# A minibinder against a Bacteroidota alpha 1,4-glycosyltransferase

The binder covered a patch of loops, strands and helices on an alpha 1,4-glycosyltransferase from Bacteroidota, a surface where aromatic side chains lie among charged and polar ones.

Target sequence: MNNNSIIQFLWVGNEISRMEKLCLRSFMKNSHIVHLYSYEYIDDIPEGVILMDASEIIPASKIFKYKNSDSYAGFANLFRYKLLLEKGGFWSDLDIICLKPLLVDEKYVFASERLHNNNVQVNNCFIGVPKNSEIMRYCYTSALKKKSEDLHWGETGPKLLTEAVIKFGLDEYVVDPDVICPIDFWNCQYFVSKSLKEVINEDSYTIHLWNEMWRRNSMDKFIEYSHNCLYEELQNMYPV

Starting binder, 73 residues: QLTKRDEELAKLSPEERAQYMKEFLAQDFENNGFRDKDGKPRELKPEDFDGFDFDSFSSSGWDELEDWLRKKL

Computed backbone of the complex, before any changes:
Amino acid sequence: MNNNSIIQFLWVGNEISRMEKLCLRSFMKNSHIVHLYSYEYIDDIPEGVILMDASEIIPASKIFKYKNSDSYAGFANLFRYKLLLEKGGFWSDLDIICLKPLLVDEKYVFASERLHNNNVQVNNCFIGVPKNSEIMRYCYTSALKKKSEDLHWGETGPKLLTEAVIKFGLDEYVVDPDVICPIDFWNCQYFVSKSLKEVINEDSYTIHLWNEMWRRNSMDKFIEYSHNCLYEELQNMYPV
Amino acid sequence: QLTKRDEELAKLSPEERAQYMKEFLAQDFENNGFRDKDGKPRELKPEDFDGFDFDSFSSSGWDELEDWLRKKL
Repeated sequence: MNNNSIIQFLWVGNEISRMEKLCLRSFMKNSHIVHLYSYEYIDDIPEGVILMDASEIIPASKIFKYKNSDSYAGFANLFRYKLLLEKGGFWSDLDIICLKPLLVDEKYVFASERLHNNNVQVNNCFIGVPKNSEIMRYCYTSALKKKSEDLHWGETGPKLLTEAVIKFGLDEYVVDPDVICPIDFWNCQYFVSKSLKEVINEDSYTIHLWNEMWRRNSMDKFIEYSHNCLYEELQNMYPV
Repeated sequence: QLTKRDEELAKLSPEERAQYMKEFLAQDFENNGFRDKDGKPRELKPEDFDGFDFDSFSSSGWDELEDWLRKKL
């Protein structure tokens, strides 16, 4: 019942939205300890979050963005691999909403997403590994070799992790998409148009909200939506 | 195992799923805008995605899709 697994996050910047706050609250409400790595002060952090100094993992001078996208996704990929190599445990993106305690006795856990053709791909949005794992060493060293200006979003993210999972024979630890990413990324509009009951079943431990798809669909994560939509239902399940 | 939200898509033939994805992508680029290889705004239609490999398209495939479009168009 009590799950003291530490879930580790990164935020680069000084402001988080209702989405990131919801993520943090959902994990704490499901009995997880939450470590948020940051480089600077972040306003209005949910009570109970343990702030960690991100510069102890990667110095602030090494922060970079994708060319032409104003995105820290490439840096966040590098950061998570180094963090997990040094500390082990769990990584989560700040757009993952915890529905149930993650009682993980396994050495490894990897998320996956559906492709429209019924195949699945490993997703690095949520990762559980032991300290000093060879898979994180491989991912970290591989990500270091790539130039920040030449990075595409997927080169050090799901694509690299999929390669690594295969290389180290860890396929058995990849959980079904319904467990962590139950709503497919092309259905992002469901978050503001469908109810939880319409789209989520009891197999899911988390919901991946696909923050990148909110941006692509001009869905503003800062505003309030219809009371009966999934996003607002989750906000009400894990209130301030 | 399929969730309630995916039931409609699972009923479609391969051709119908491809058409669904073309319409999804056209709508996505209408929302975001698309610029061709010369940097000029370009409106996209579902037909502009004819020949794209939807079987390999994932949430991390947007840059590769845009590169493909710029070469095609």

All structures, and the effect of every change on binding, were computed rather than measured. Each trial altered the incumbent, meaning the best binder up to that point.

## 1. Ser59→Ala

The binder's loop residue Ser59 hydrogen-bonded to target Glu113 through both side chain and backbone, and rested against Phe185 and Trp210. After Ser59→Ala, the binder was predicted to hold the target about as tightly as the incumbent did, so serine stayed. The pose shifted, and alanine lost the Glu113 bonds while adding target Met213. New contacts here and elsewhere may have offset the loss.

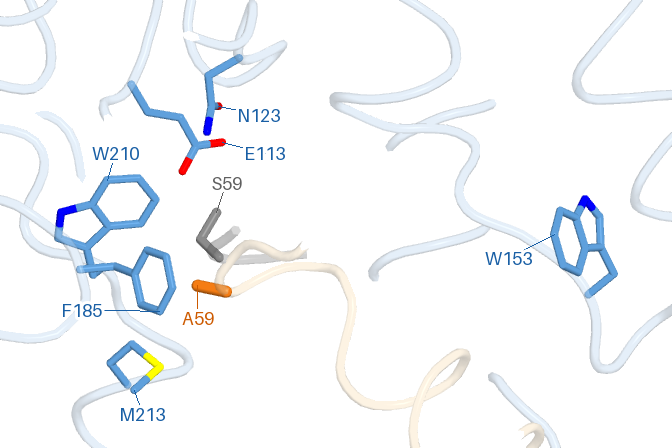
Ser59→Ala near target Glu113, Phe185 and Trp210, with the old side chain gray, the new one orange and target residues blue. The close-ups each come from a single predicted structure, whose polar contacts are dashed; a bond that most other predictions lack is treated as absent in the text.

## 2. Asn32→Ile

Asn32, in binder helix 2, lay against target Arg216 and hydrogen-bonded to its backbone. Asn32→Ile was a predicted winner for binding and was carried forward. Isoleucine gave up the bond but kept the packing, perhaps because its branched hydrocarbon suited arginine's aliphatic stem.

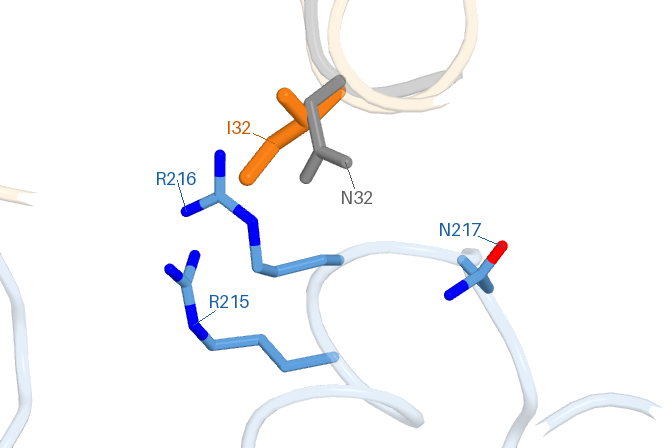
Asn32→Ile beside target Arg215, Arg216 and Asn217.

## 3. Tyr20→Trp

Tyr20, in binder helix 2, only grazed target Trp186 and Asn187. Relative to the incumbent, Tyr20→Trp made a better predicted binder and was kept. The larger ring settled against Trp186, probably burying enough surface to outweigh a lost backbone hydrogen bond from binder Phe54 to target His116.

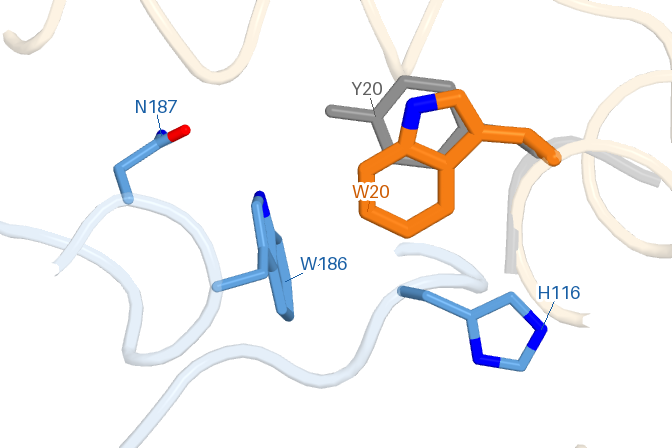
Tyr20→Trp with target His116, Trp186 and Asn187.

## 4. Ser58→Asp

The binder's loop residue Ser58 hydrogen-bonded to target Gln121. The computed interface with Ser58→Asp was likely as good as the incumbent's, and serine remained. Aspartate preserved the bond but brought negative charge near target Glu113, which may have cancelled the benefit of hydrogen bonds gained elsewhere.

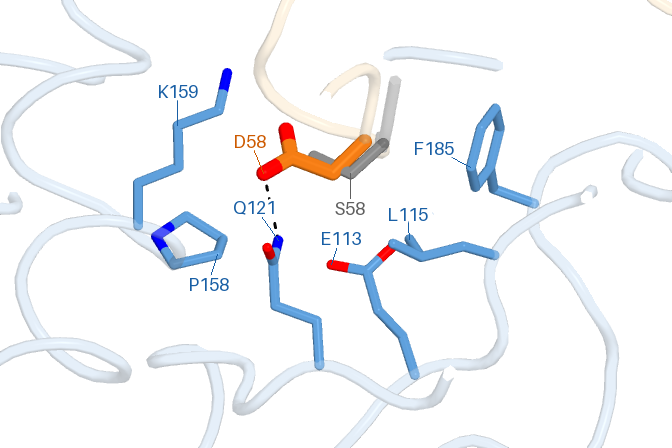
Ser58→Asp near target Glu113 and Gln121.

## 5. Asp6→Ser

Asp6, in binder helix 1, sat near another negative charge, target Asp184. After Asp6→Ser, the binder was expected to grip more tightly than the incumbent, and replaced it. Serine made only faint contacts, while the backbone of binder Lys4 gained hydrogen bonds to target Trp186 and Asn187. Relieving the repulsion plausibly let this segment settle.

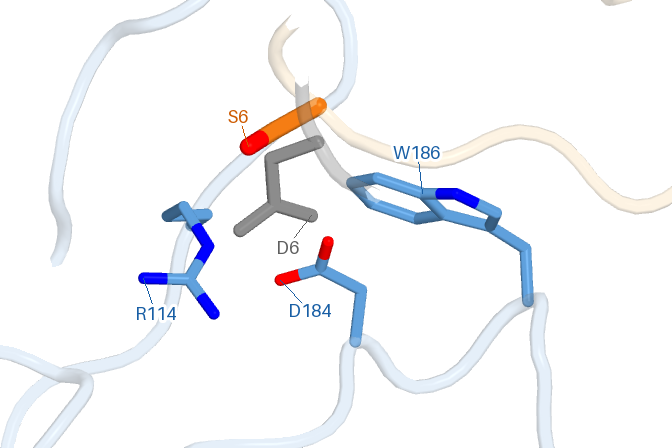
Asp6→Ser with target Arg114, Asp184 and Trp186.

## 6. Phe24→Ile

Phe24, in binder helix 2, leaned on target Trp186. Phe24→Ile came out a loser for predicted binding and was dropped. Isoleucine found no consistent contact, suggesting that reaching the tryptophan took the length and flat face of a ring.

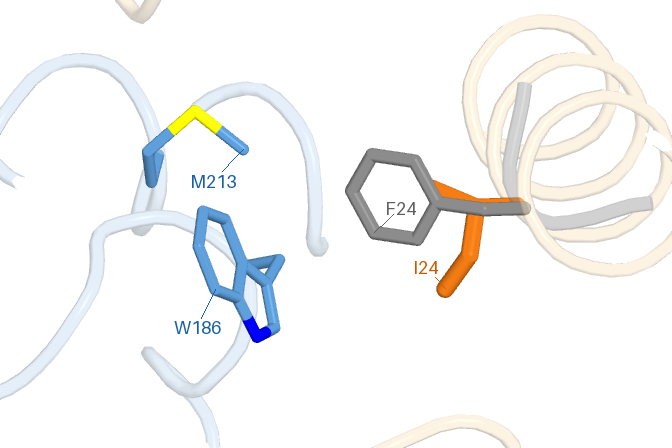
Phe24→Ile near target Trp186 and Met213.

## 7. Glu66→Asp

Glu66, in binder helix 3, just brushed target Arg216. Glu66→Asp gave a binder modelled as equivalent to the incumbent, which stood. The shorter acid had no lasting target contact, so the original touch probably contributed little.

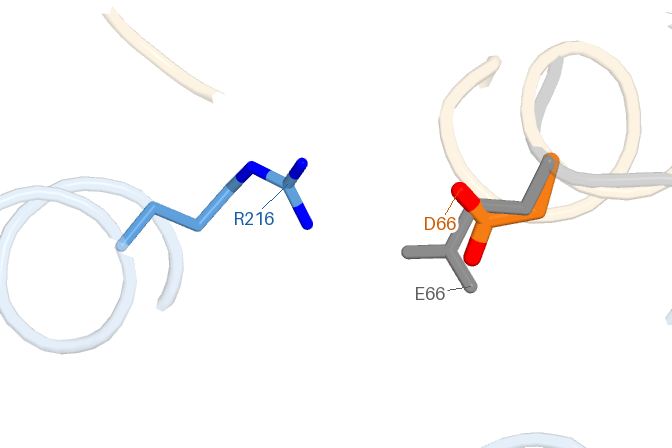
Glu66→Asp and target Arg216.

## 8. Asp28→Trp

Asp28, in binder helix 2, lay against target Arg216 and formed a salt bridge with it. The predicted interface with Asp28→Trp was likely worse than the incumbent's, so aspartate stayed. Tryptophan spread across target Cys188, Met213, Arg216 and Asn217, but binder Ile32 lost its contact with the arginine. New salt bridges from binder Asp63 and Glu66 apparently could not replace the original arrangement around Arg216.

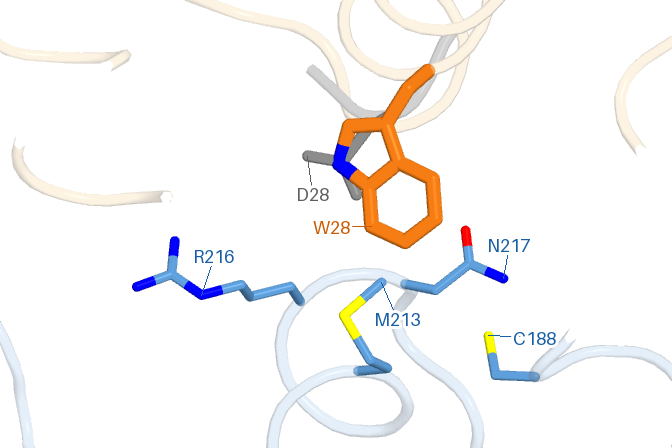
Asp28→Trp among target Cys188, Met213, Arg216 and Asn217.

## 9. Leu9→Ala

Leu9, in binder helix 1, nestled against target His116 and Trp186. After Leu9→Ala, the predicted hold was far looser than the incumbent's, and the change was discarded. Alanine scarcely reached His116 and lost Trp186, and the backbone bonds of binder Lys4 disappeared. Leucine's bulk probably both filled this space and steadied the N-terminal segment.

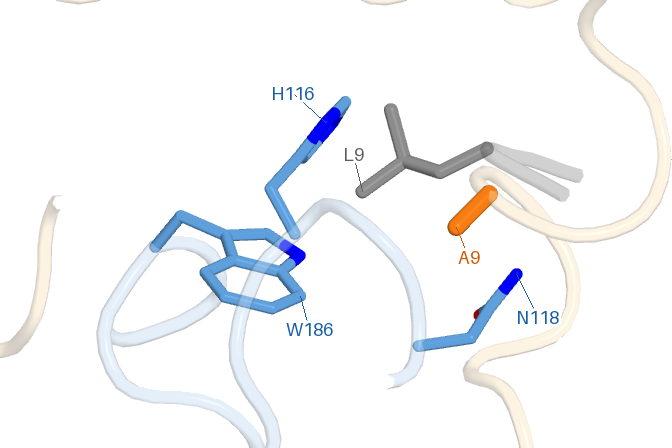
Leu9→Ala with target His116, Asn118 and Trp186.

## 10. Phe57→Tyr

The binder's loop residue Phe57 rested on target Phe185. Phe57→Tyr was a heavy loser for modelled binding and was rejected. Tyrosine kept that contact and hydrogen-bonded to target Arg216, but binder Asp28 lost its salt bridge and binder Trp62 left target Met213. The added hydroxyl may have diverted the arginine from a more useful partner.

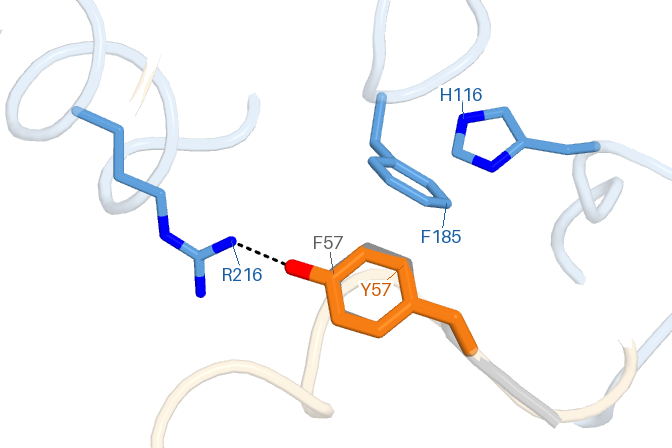
Phe57→Tyr near target His116, Phe185 and Arg216.

## 11. Phe57→Ile

The same binder ring, still against target Phe185, was next exchanged for an aliphatic side chain. Relative to the incumbent, Phe57→Ile made a much poorer predicted binder and was not kept. Isoleucine lost Phe185 and only skimmed target Leu115. Together with the tyrosine result, this suggested a need for an aromatic ring without a polar tip.

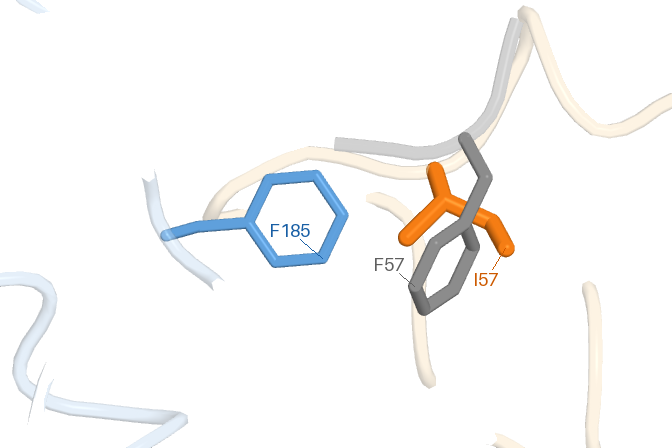
Phe57→Ile near target Phe185, with the old binder laid onto the new pose.

## 12. Asp55→Glu and Glu66→Met

The binder's loop residue Asp55 made a backbone hydrogen bond to target Asn117, while binder Glu66 lightly touched target Arg216. With Asp55→Glu and Glu66→Met, the computed interface was likely worse than the incumbent's, and neither was retained. Glu55 added packing and a hydrogen bond to Asn117, whereas Met66 made no stable contact. These contacts did not explain the decline, and neither change could be blamed alone.

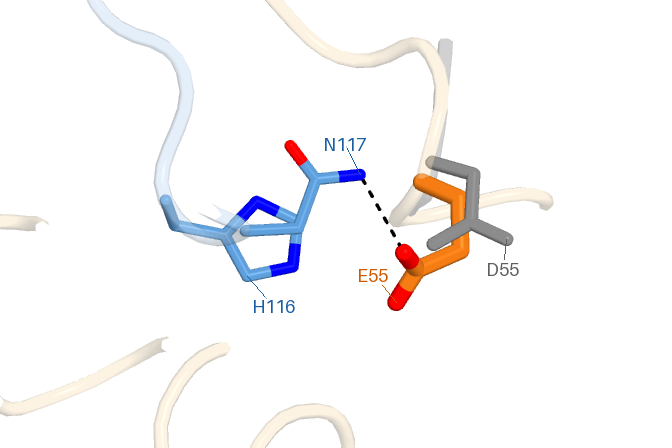
Asp55→Glu beside target His116 and Asn117.

## 13. Trp62→His

Trp62, in binder helix 3, lay across target Met213 and Arg216. After Trp62→His, the binder was predicted to hold on more loosely than the incumbent, so tryptophan stayed. Histidine kept both partners and added a hydrogen bond to Arg216, but its smaller, more polar ring presumably buried less hydrophobic surface.

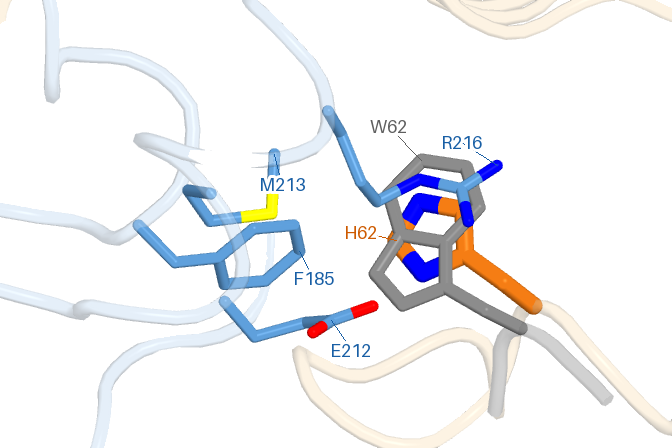
Trp62→His with target Met213 and Arg216.

## 14. Ile32→Trp

Ile32, in binder helix 2, sat against target Arg216. Ile32→Trp lost by a wide margin in predicted binding and was set aside. Despite its size, tryptophan hardly met the arginine, suggesting that the rigid ring could not fit where isoleucine had.

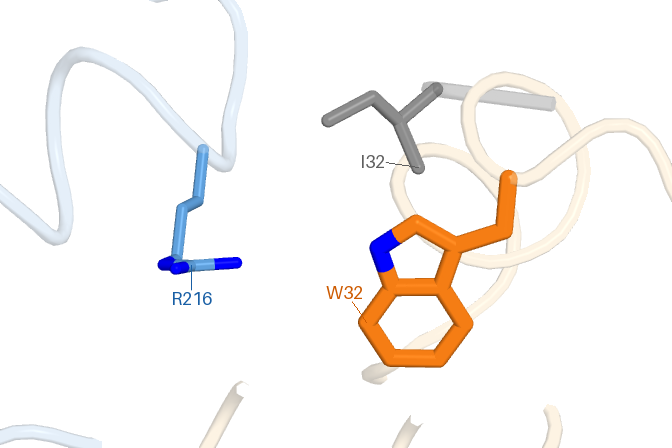
Ile32→Trp near target Arg216, with the old binder superimposed on the new pose.

## 15. Asn31→Trp

Asn31, in binder helix 2, hydrogen-bonded to target Asn217. Asn31→Trp made a far poorer modelled binder than the incumbent and was dropped. The bond vanished, and binder Asp28 and Ile32 both lost target Arg216, while binder Phe29 came against it. The bulky ring probably disturbed how this helix met the target.

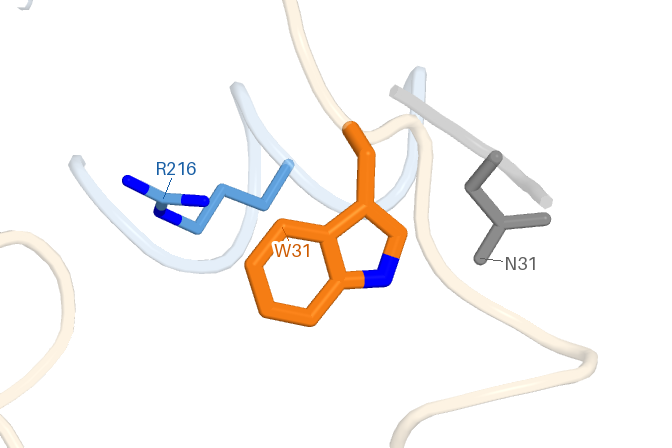
Asn31→Trp near target Arg216, with the old binder overlaid on the new pose.

## 16. Ile32→Asn

Binder Ile32, in contact with target Arg216, was returned to its starting identity. The predicted interface with Ile32→Asn was likely worse than the incumbent's, so isoleucine remained. Asparagine still touched the arginine, but binder Asp67 lost a hydrogen bond to target His152. As in trials 2 and 14, a medium-sized hydrophobic residue seemed the better fit.

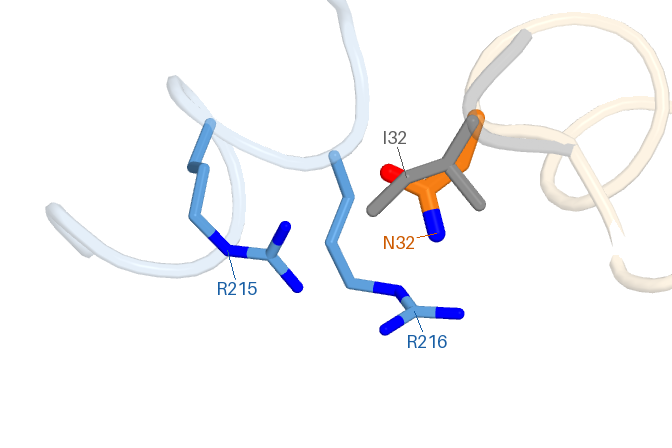
Ile32→Asn beside target Arg215 and Arg216.

## 17. Arg5→Thr and Phe54→Val

In the binder's loops, Arg5 hydrogen-bonded to the backbone of target Glu198, and Phe54 had no persistent target contact. After Arg5→Thr and Phe54→Val, the binder was predicted to hold on more tightly than the incumbent, and both were adopted. Thr5 grazed target Asn187 and Tyr190, Val54 brushed target His116, and binder Gln1 gained packing against target Gln189 and Asn217. A better-seated N-terminus may have helped, but neither change was tested alone.

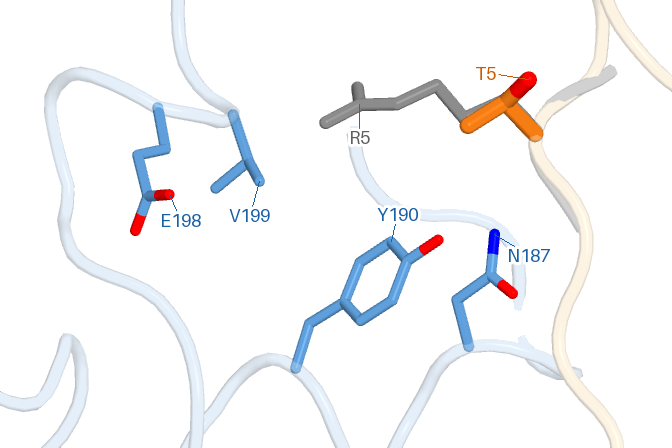
Arg5→Thr with target Asn187, Tyr190 and Glu198.

## 18. Glu66→Asp

In the new incumbent, Glu66 of helix 3 still made only glancing contact with target Arg216. Glu66→Asp was neutral for predicted binding and was not adopted. Aspartate again found no regular partner, consistent with a peripheral position.

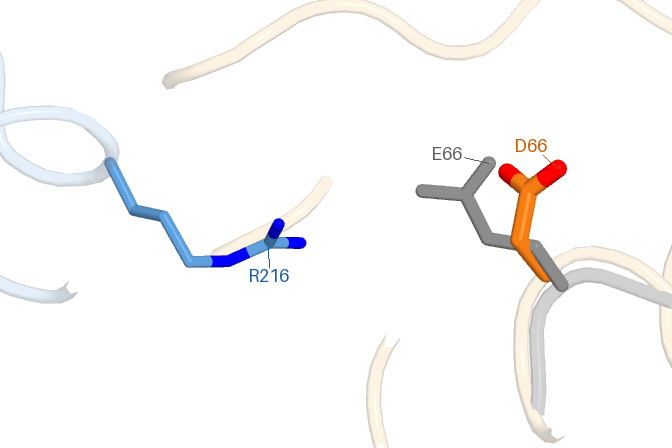
Glu66→Asp shown with target Arg216.

## The best design and what this target wants

The best design came from trial 17 and carried Arg5→Thr, Asp6→Ser, Tyr20→Trp, Asn32→Ile and Phe54→Val. It was predicted to bind far better than the start, with a confidently modelled interface.

Final sequence: QLTKTSEELAKLSPEERAQWMKEFLAQDFENIGFRDKDGKPRELKPEDFDGFDVDSFSSSGWDELEDWLRKKL

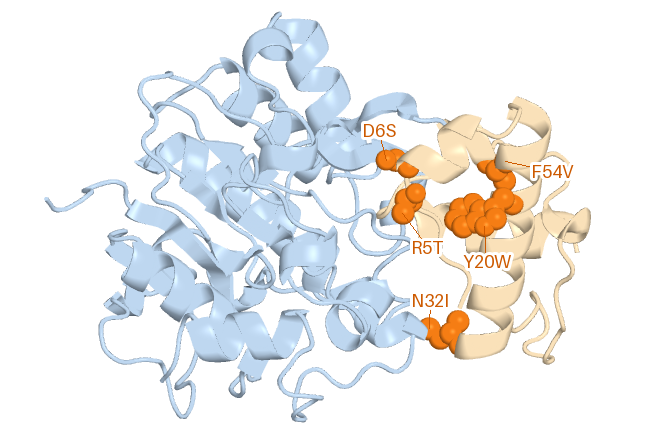
The whole final complex, with the target pale blue, the binder pale orange and side chains that differ from the start as orange spheres.

The predictions favored substantial hydrophobic side chains around target Trp186: leucine at binder position 9, tryptophan at 20 and phenylalanine at 24. Against target Phe185, they strongly preferred phenylalanine at binder position 57. Around target Met213, Arg216 and Asn217, they favored the binder's mix of an acidic Asp28, a polar Asn31, a compact hydrophobic Ile32 and a broad aromatic Trp62. Near target Asp184, a small neutral residue at binder position 6 fared better than an acid. Binder Thr5 and Val54 were supported only as a pair, and positions 58, 59 and 66 tolerated the single changes tried.

The predictions argued against shrinking the binder's hydrophobic residues at 9, 24, 57 and 62, adding a hydroxyl at 57, or placing tryptophan at 28, 31 or 32. They favored preserving the salt bridge from binder Asp28 to target Arg216, and the packing around it, over adding contacts at their expense.